The target is a lipid/polyisoprenoid-binding YceI-like domain-containing protein from Methylobacteriaceae.

Target sequence: MGSTLRSGLAVPLLLLTAAFTGQPDKGTYRWILSVDGPKAHLFAAEAEATDFAGPFSFRCLQGEGRIDVSVTINTSEQRAFSRIVADDLYPAVKFRGDPDERFFTLIERITFGELGGWEFHFTLLEDTFPMDALEKTGALFLSVGTVYATDFELKAGLDAVTAFRRHCRKDSVRLRR

Starting minibinder sequence: MKYEDVFELIEKLKAKGFKVSPPEFDGDLLVFSVSKDGKAELFMFNENDPKSKEVIEQLEELL

Predicted structure:
Amino acid sequence: MGSTLRSGLAVPLLLLTAAFTGQPDKGTYRWILSVDGPKAHLFAAEAEATDFAGPFSFRCLQGEGRIDVSVTINTSEQRAFSRIVADDLYPAVKFRGDPDERFFTLIERITFGELGGWEFHFTLLEDTFPMDALEKTGALFLSVGTVYATDFELKAGLDAVTAFRRHCRKDSVRLRR
Amino acid sequence: MKYEDVFELIEKLKAKGFKVSPPEFDGDLLVFSVSKDGKAELFMFNENDPKSKEVIEQLEELL
Repeated sequence: MGSTLRSGLAVPLLLLTAAFTGQPDKGTYRWILSVDGPKAHLFAAEAEATDFAGPFSFRCLQGEGRIDVSVTINTSEQRAFSRIVADDLYPAVKFRGDPDERFFTLIERITFGELGGWEFHFTLLEDTFPMDALEKTGALFLSVGTVYATDFELKAGLDAVTAFRRHCRKDSVRLRR
Repeated sequence: MKYEDVFELIEKLKAKGFKVSPPEFDGDLLVFSVSKDGKAELFMFNENDPKSKEVIEQLEELL
């Protein structure tokens, strides 16, 4: 008479909660301005890091008064943006401020980035409400229909935002000696 | 002009081969885009704003 050892022990249910934040730890990040001649790039990263760490990237050429904005999309939004691309649509981008400020523009391009996800792109004039709000508060509240929304805030490094805006401002080249 | 008139114009534009983003209300403001051949234009309509009749005229010009 032998008893068979059963390896059918119940595996404990591990409650695996992956805390995915779509943004890096804000306590270690700041706005950074990189300037290469007329080209300026404003982005969020750890100091001295080269890794982009937030959804927003802002670029301009000195003195043109226009800012090219790139927004990186989380994994959960990829399928919706694939449909937008397939349907050749140009959804509105909405910025909201408190209490009643609203600014609308259009998505101009949707691209597939080298990191394996969609990015959408649009242009802001340097002197618009979203840039004012960013400089004053470090916050951007952006949505694209029902398929994307973010309440991004980063208060560290706002001097970089000010310097970026000064670089982009129309006629800034004329003000240099 | 009423929001229903804008929705009718949108359907006519689609029938003529325009692409129209899903219309969205932000308060009383109806927001959408119309595109064709890679060119797009943003429209914002409020039936309670007399200036919004310009939006109707612009949409009708596309038809």

All structures and effects on binding described here were a prediction model's best guesses, not measurements.

## Design 1: F18Y

With F18Y on the binder, predicted affinity fell sharply relative to the starting design, which remained the incumbent, or best design so far. Phe18 sat in a loop without steady target contact, yet one added hydroxyl left the model unable to place the binder reliably. The contacts did not explain this.

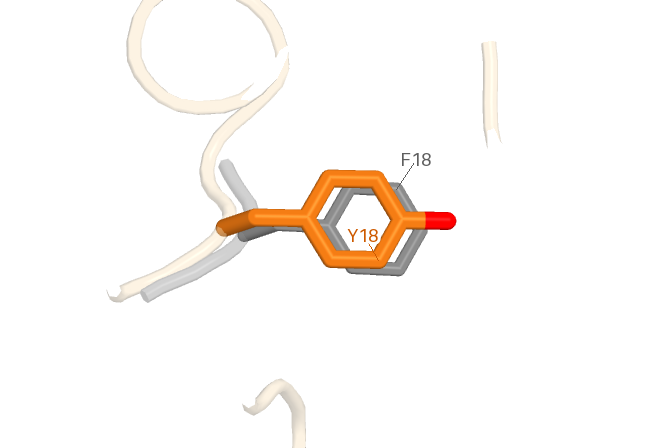
F18Y, with the old side chain gray and the new one orange; target residues, blue in close-ups, were too distant to draw. These views use one predicted model apiece and draw its polar contacts as dashes; the text goes by what most predictions agree on, which may be fewer bonds.

## Design 2: V20K

The model said V20K weakened the interface. Both valine and lysine at this loop position only grazed target Leu89. Binder Lys19 and Asp26 gained backbone hydrogen bonds with target Asp87 and Arg102, respectively, so extra bonds alone did not make a better design.

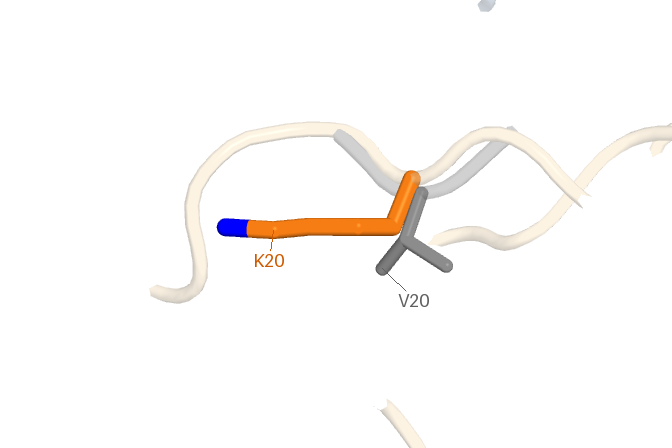
V20K, with no target residue near enough to draw.

## Design 3: A40G

In this binder, A40G greatly reduced predicted binding. Ala40, on the third strand, had rested against target Tyr90, and with glycine the binding mode became uncertain. Losing the methyl group may have cost packing and strand rigidity that the starting design could not spare.

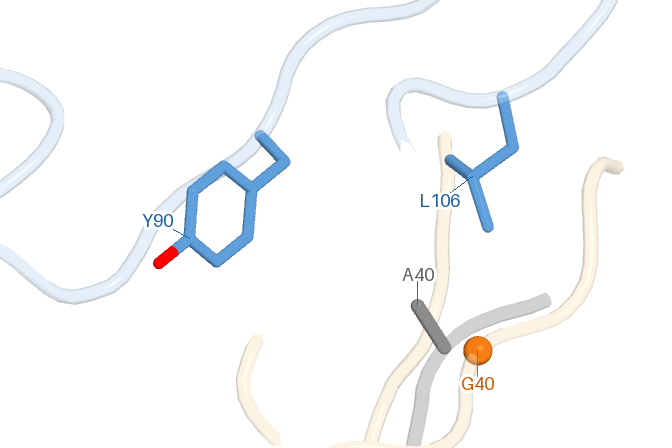
A40G beside target Tyr90 and Leu106.

## Design 4: V31Q

Given V31Q, the model expected much diminished binding. Val31, on the second strand, had lain against target Phe104, whereas the variant had no dependable placement. A polar amide probably suited that aromatic surface less than a compact, strand-favoring valine did.

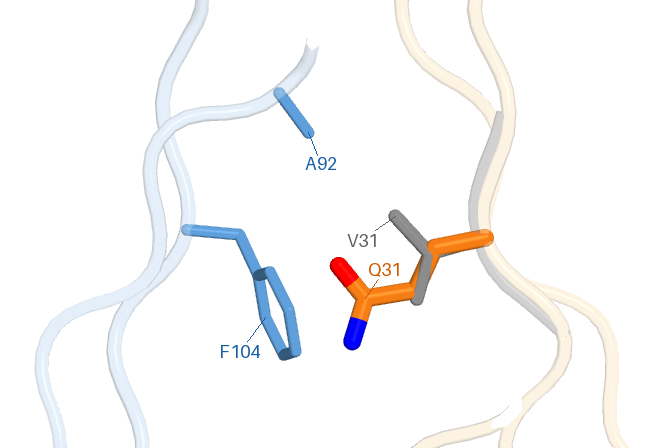
V31Q laid onto the incumbent's pose, with target Ala92 and Phe104.

## Design 5: K19L

Against the incumbent, K19L was predicted to make a far poorer binder. Lys19, in a loop, had brushed target Asp87, Asp88 and Leu89, and with leucine the model could not settle on a complex. The positive charge may have attracted the two aspartates even without close contact.

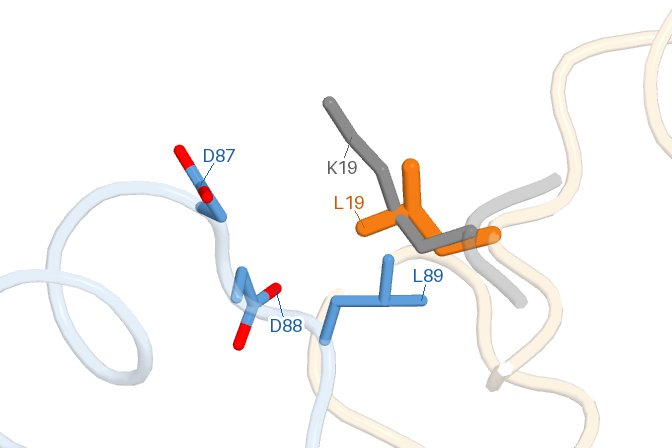
K19L near target Asp87, Asp88 and Leu89.

## Design 6: L29F

L29F yielded a binder expected to grip the target far less firmly. Leu29, on the second strand, had packed against target Phe104, and the variant could not be positioned with confidence. Although aromatic rings can stack, a rigid ring was perhaps too bulky here.

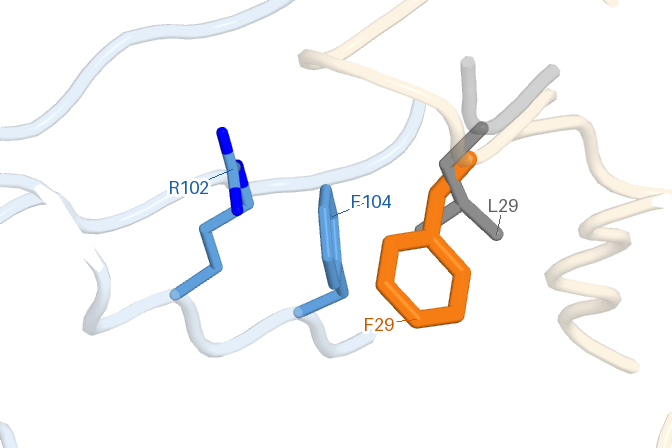
L29F with target Arg102 and Phe104.

## Design 7: L29A

With L29A, computed affinity decreased relative to the incumbent. Alanine lost the contact with target Phe104 and made no other lasting one. Since both a larger and a smaller side chain fared worse, leucine seemed well sized for this spot.

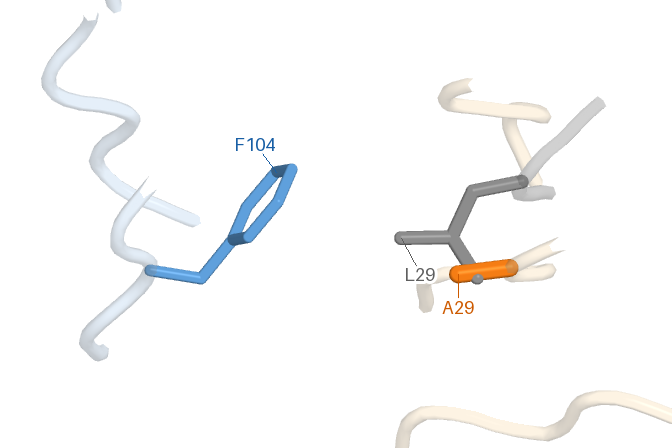
L29A facing target Phe104.

## Design 8: K19E

According to the model, K19E severely weakened the interface. Glutamate replaced the lysine lying near target Asp87 and Asp88, and no trustworthy arrangement emerged. Repulsion was plausible, but neutral leucine had also fared badly, so losing the lysine was the simpler explanation.

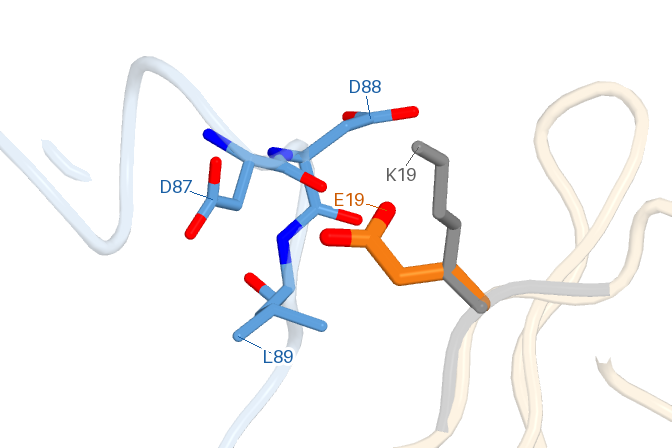
K19E laid onto the incumbent's pose, with target Asp87, Asp88 and Leu89.

## Design 9: M44L

In this binder, M44L boosted predicted binding, and the design became the incumbent. Leucine kept methionine's contact from the third strand to target Phe104, while binder Asp26 gained packing against target Lys94 and binder Leu42 against target Ala92. The shorter, less flexible side chain may have let the sheet sit more snugly.

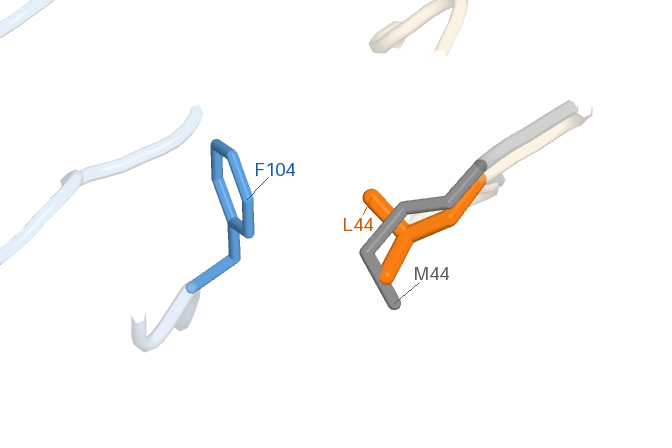
M44L beside target Phe104.

## Design 10: S21F

Given S21F, the model expected improved binding, and the change was carried forward with M44L. Ser21, in a loop, had only skimmed target Leu89 and Pro91. Phenylalanine packed against both and also reached target Ile84 and Val147. Its ring probably buried a hydrophobic patch that the small, polar serine had left uncovered.

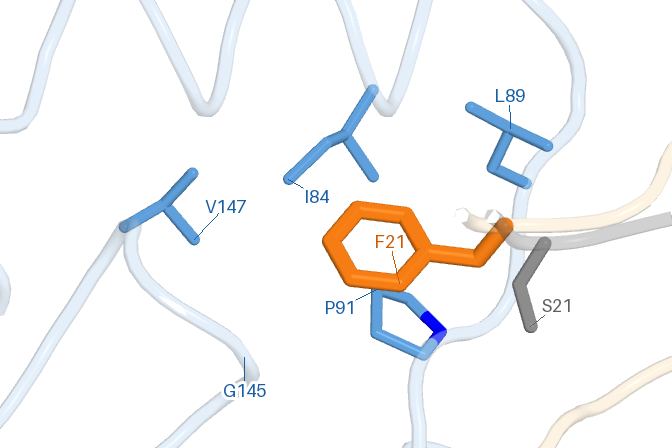
S21F among target Ile84, Leu89, Pro91, Gly145 and Val147.

## Design 11: F21L

Against the M44L/S21F incumbent, F21L was predicted to leave a much poorer binder. Leucine retained target Leu89 and Pro91 but lost Ile84 and Val147, suggesting that it could not span the patch. Binder Ser35 also lost its hydrogen bond to the backbone of target Asp88. New contacts from binder Lys19 to target Asp87 and Leu89 did not compensate.

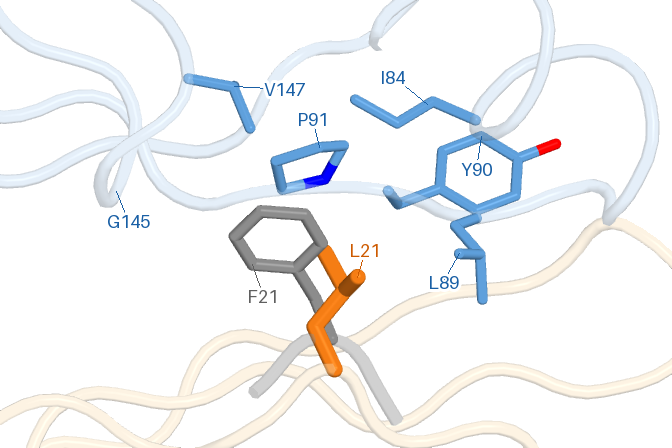
F21L with target Ile84, Leu89, Tyr90, Pro91, Gly145 and Val147.

## Design 12: F21Y

F21Y yielded a binder modelled to hold the target less firmly than the incumbent did. Tyrosine kept target Ile84 and Pro91 and picked up Tyr90, but gave up Leu89 and Val147. The ring may have shifted to accommodate its hydroxyl in these nonpolar surroundings.

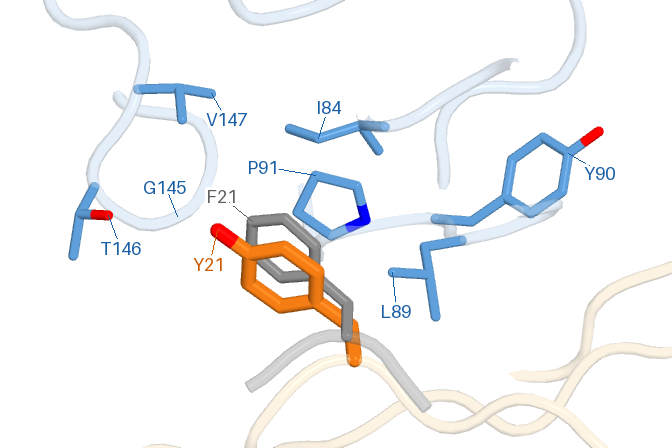
F21Y with target residues including Ile84, Leu89, Tyr90, Pro91 and Val147.

## Design 13: D26I

With D26I, predicted affinity dropped steeply. In the incumbent, Asp26 on the first strand formed a salt bridge with target Arg102 and lay against both Arg102 and Phe104. Isoleucine left the binder's position in doubt, probably because a hydrocarbon side chain could not replace the charge pairing.

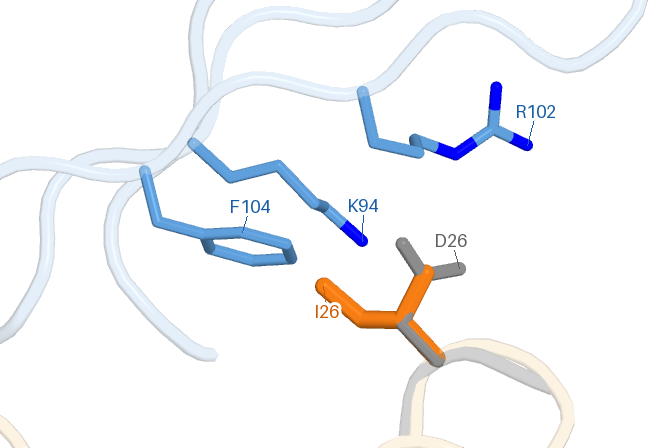
D26I laid onto the incumbent's pose, with target Lys94, Arg102 and Phe104.

## Design 14: V31W

The model said V31W greatly weakened the interface. Tryptophan kept valine's contact with target Phe104 and added Ala92 and Lys94, but binder Asp26 lost its packing against Phe104. The large indole may have disturbed its neighbors' fit. Together with V31Q, this suggested a preference for a compact hydrophobic residue.

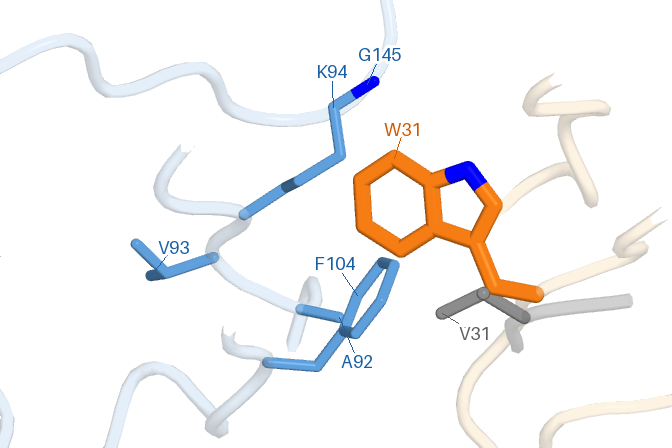
V31W with target Ala92, Val93, Lys94, Phe104 and Gly145.

## Design 15: F21Q

In this binder, F21Q reduced computed binding. Of the target's hydrophobic patch, glutamine held on to Pro91 alone, as might be expected of a polar side chain. The contacts did not explain why it cost less than leucine had.

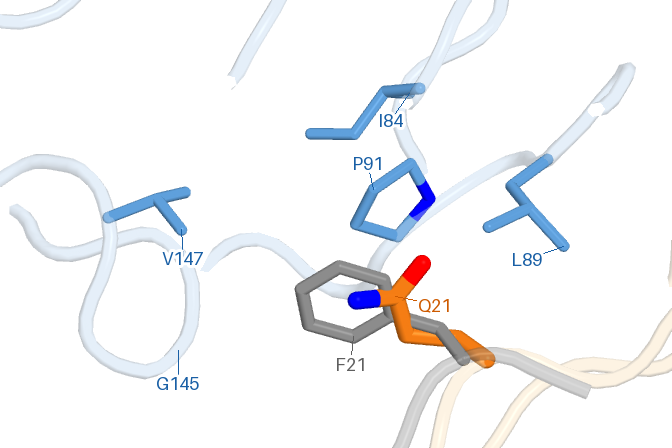
F21Q among target Ile84, Leu89, Pro91, Gly145 and Val147.

## Design 16: S33W

Given S33W, the model expected sharply diminished binding. Ser33, on the second strand, had hydrogen-bonded to the backbone of target Tyr90, and the variant gave no convincing complex. Tryptophan removed the hydroxyl and added considerable bulk near the target backbone, and either could have been responsible.

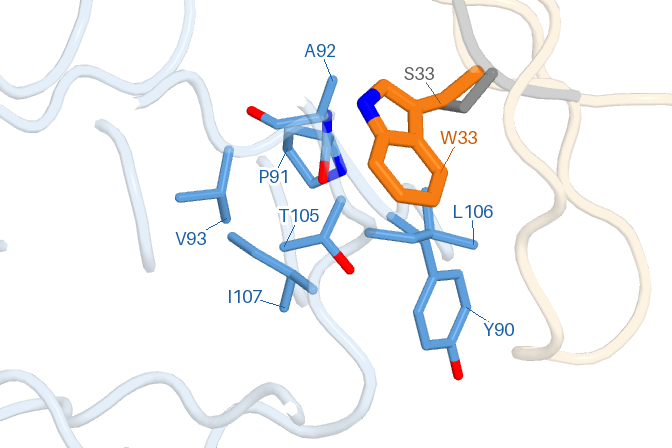
S33W laid onto the incumbent's pose, with target Tyr90 through Val93 and Thr105 through Ile107.

## Design 17: S52N

Against the incumbent, S52N was predicted to leave binding about unchanged, and it was not kept. Neither serine nor asparagine at this position in the second helix made steady contact with the target. Binder Phe21 lost its contact with target Val147, at no evident cost.

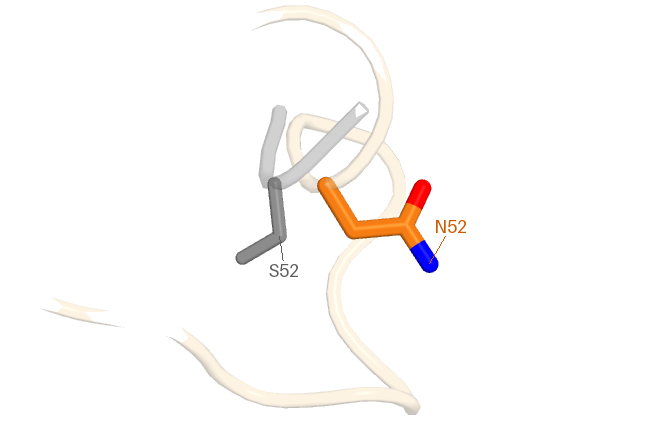
S52N, with no target residue close enough to show.

## Design 18: A40G

A40G, now made on the M44L/S21F incumbent, yielded a binder expected to grip about as firmly, and the incumbent stayed. Alanine's packing against target Tyr90 gave way to glancing contacts with Tyr90 and Leu106. The same change had been very costly in the starting design, so the improved interface perhaps had enough support elsewhere to absorb the loss.

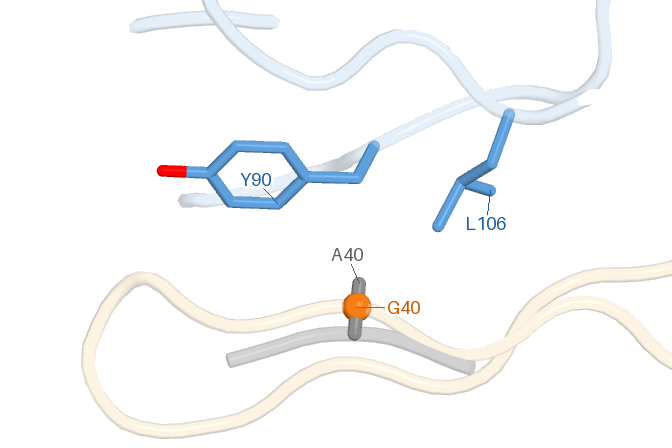
A40G with target Tyr90 and Leu106.

## The final design

The best design carried M44L/S21F. It was predicted to bind far better than the starting design, and its interface was modelled with confidence.

Final sequence: MKYEDVFELIEKLKAKGFKVFPPEFDGDLLVFSVSKDGKAELFLFNENDPKSKEVIEQLEELL

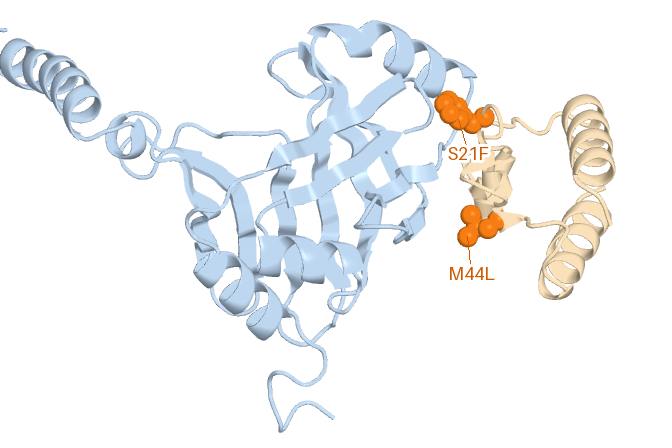
The final complex, with the target pale blue, the binder pale orange and the side chains changed by M44L/S21F as orange spheres.

## What this target wanted

The predictions favored covering two hydrophobic areas of the target. The patch of Ile84, Leu89, Pro91 and Val147 was best served by phenylalanine at binder position 21, ahead of serine, leucine, tyrosine and glutamine. Target Phe104 was met by medium-sized aliphatic side chains: binder Leu29, Val31, Leu42 and Leu44. Fit seemed to matter more than bulk there, since aromatics at 29 or 31, alanine at 29 and glutamine at 31 all lowered predicted binding.

Polar contacts completed the favored interface. Binder Asp26 paired with target Arg102, while binder Ser33 and Ser35 hydrogen-bonded to the backbones of target Tyr90 and Asp88, respectively. Binder Asp37 and Gly38 added backbone hydrogen bonds to that same target loop.

The predictions argued against a hydrophobic replacement for the acid at binder position 26 and against bulk at 33. They also favored leaving binder Phe18, Lys19 and Val20 alone despite their scant contact, although those positions were tested only in the starting design. Binder Ala40 tolerated glycine only after the interface had improved, so a change was best judged in the design that would carry it.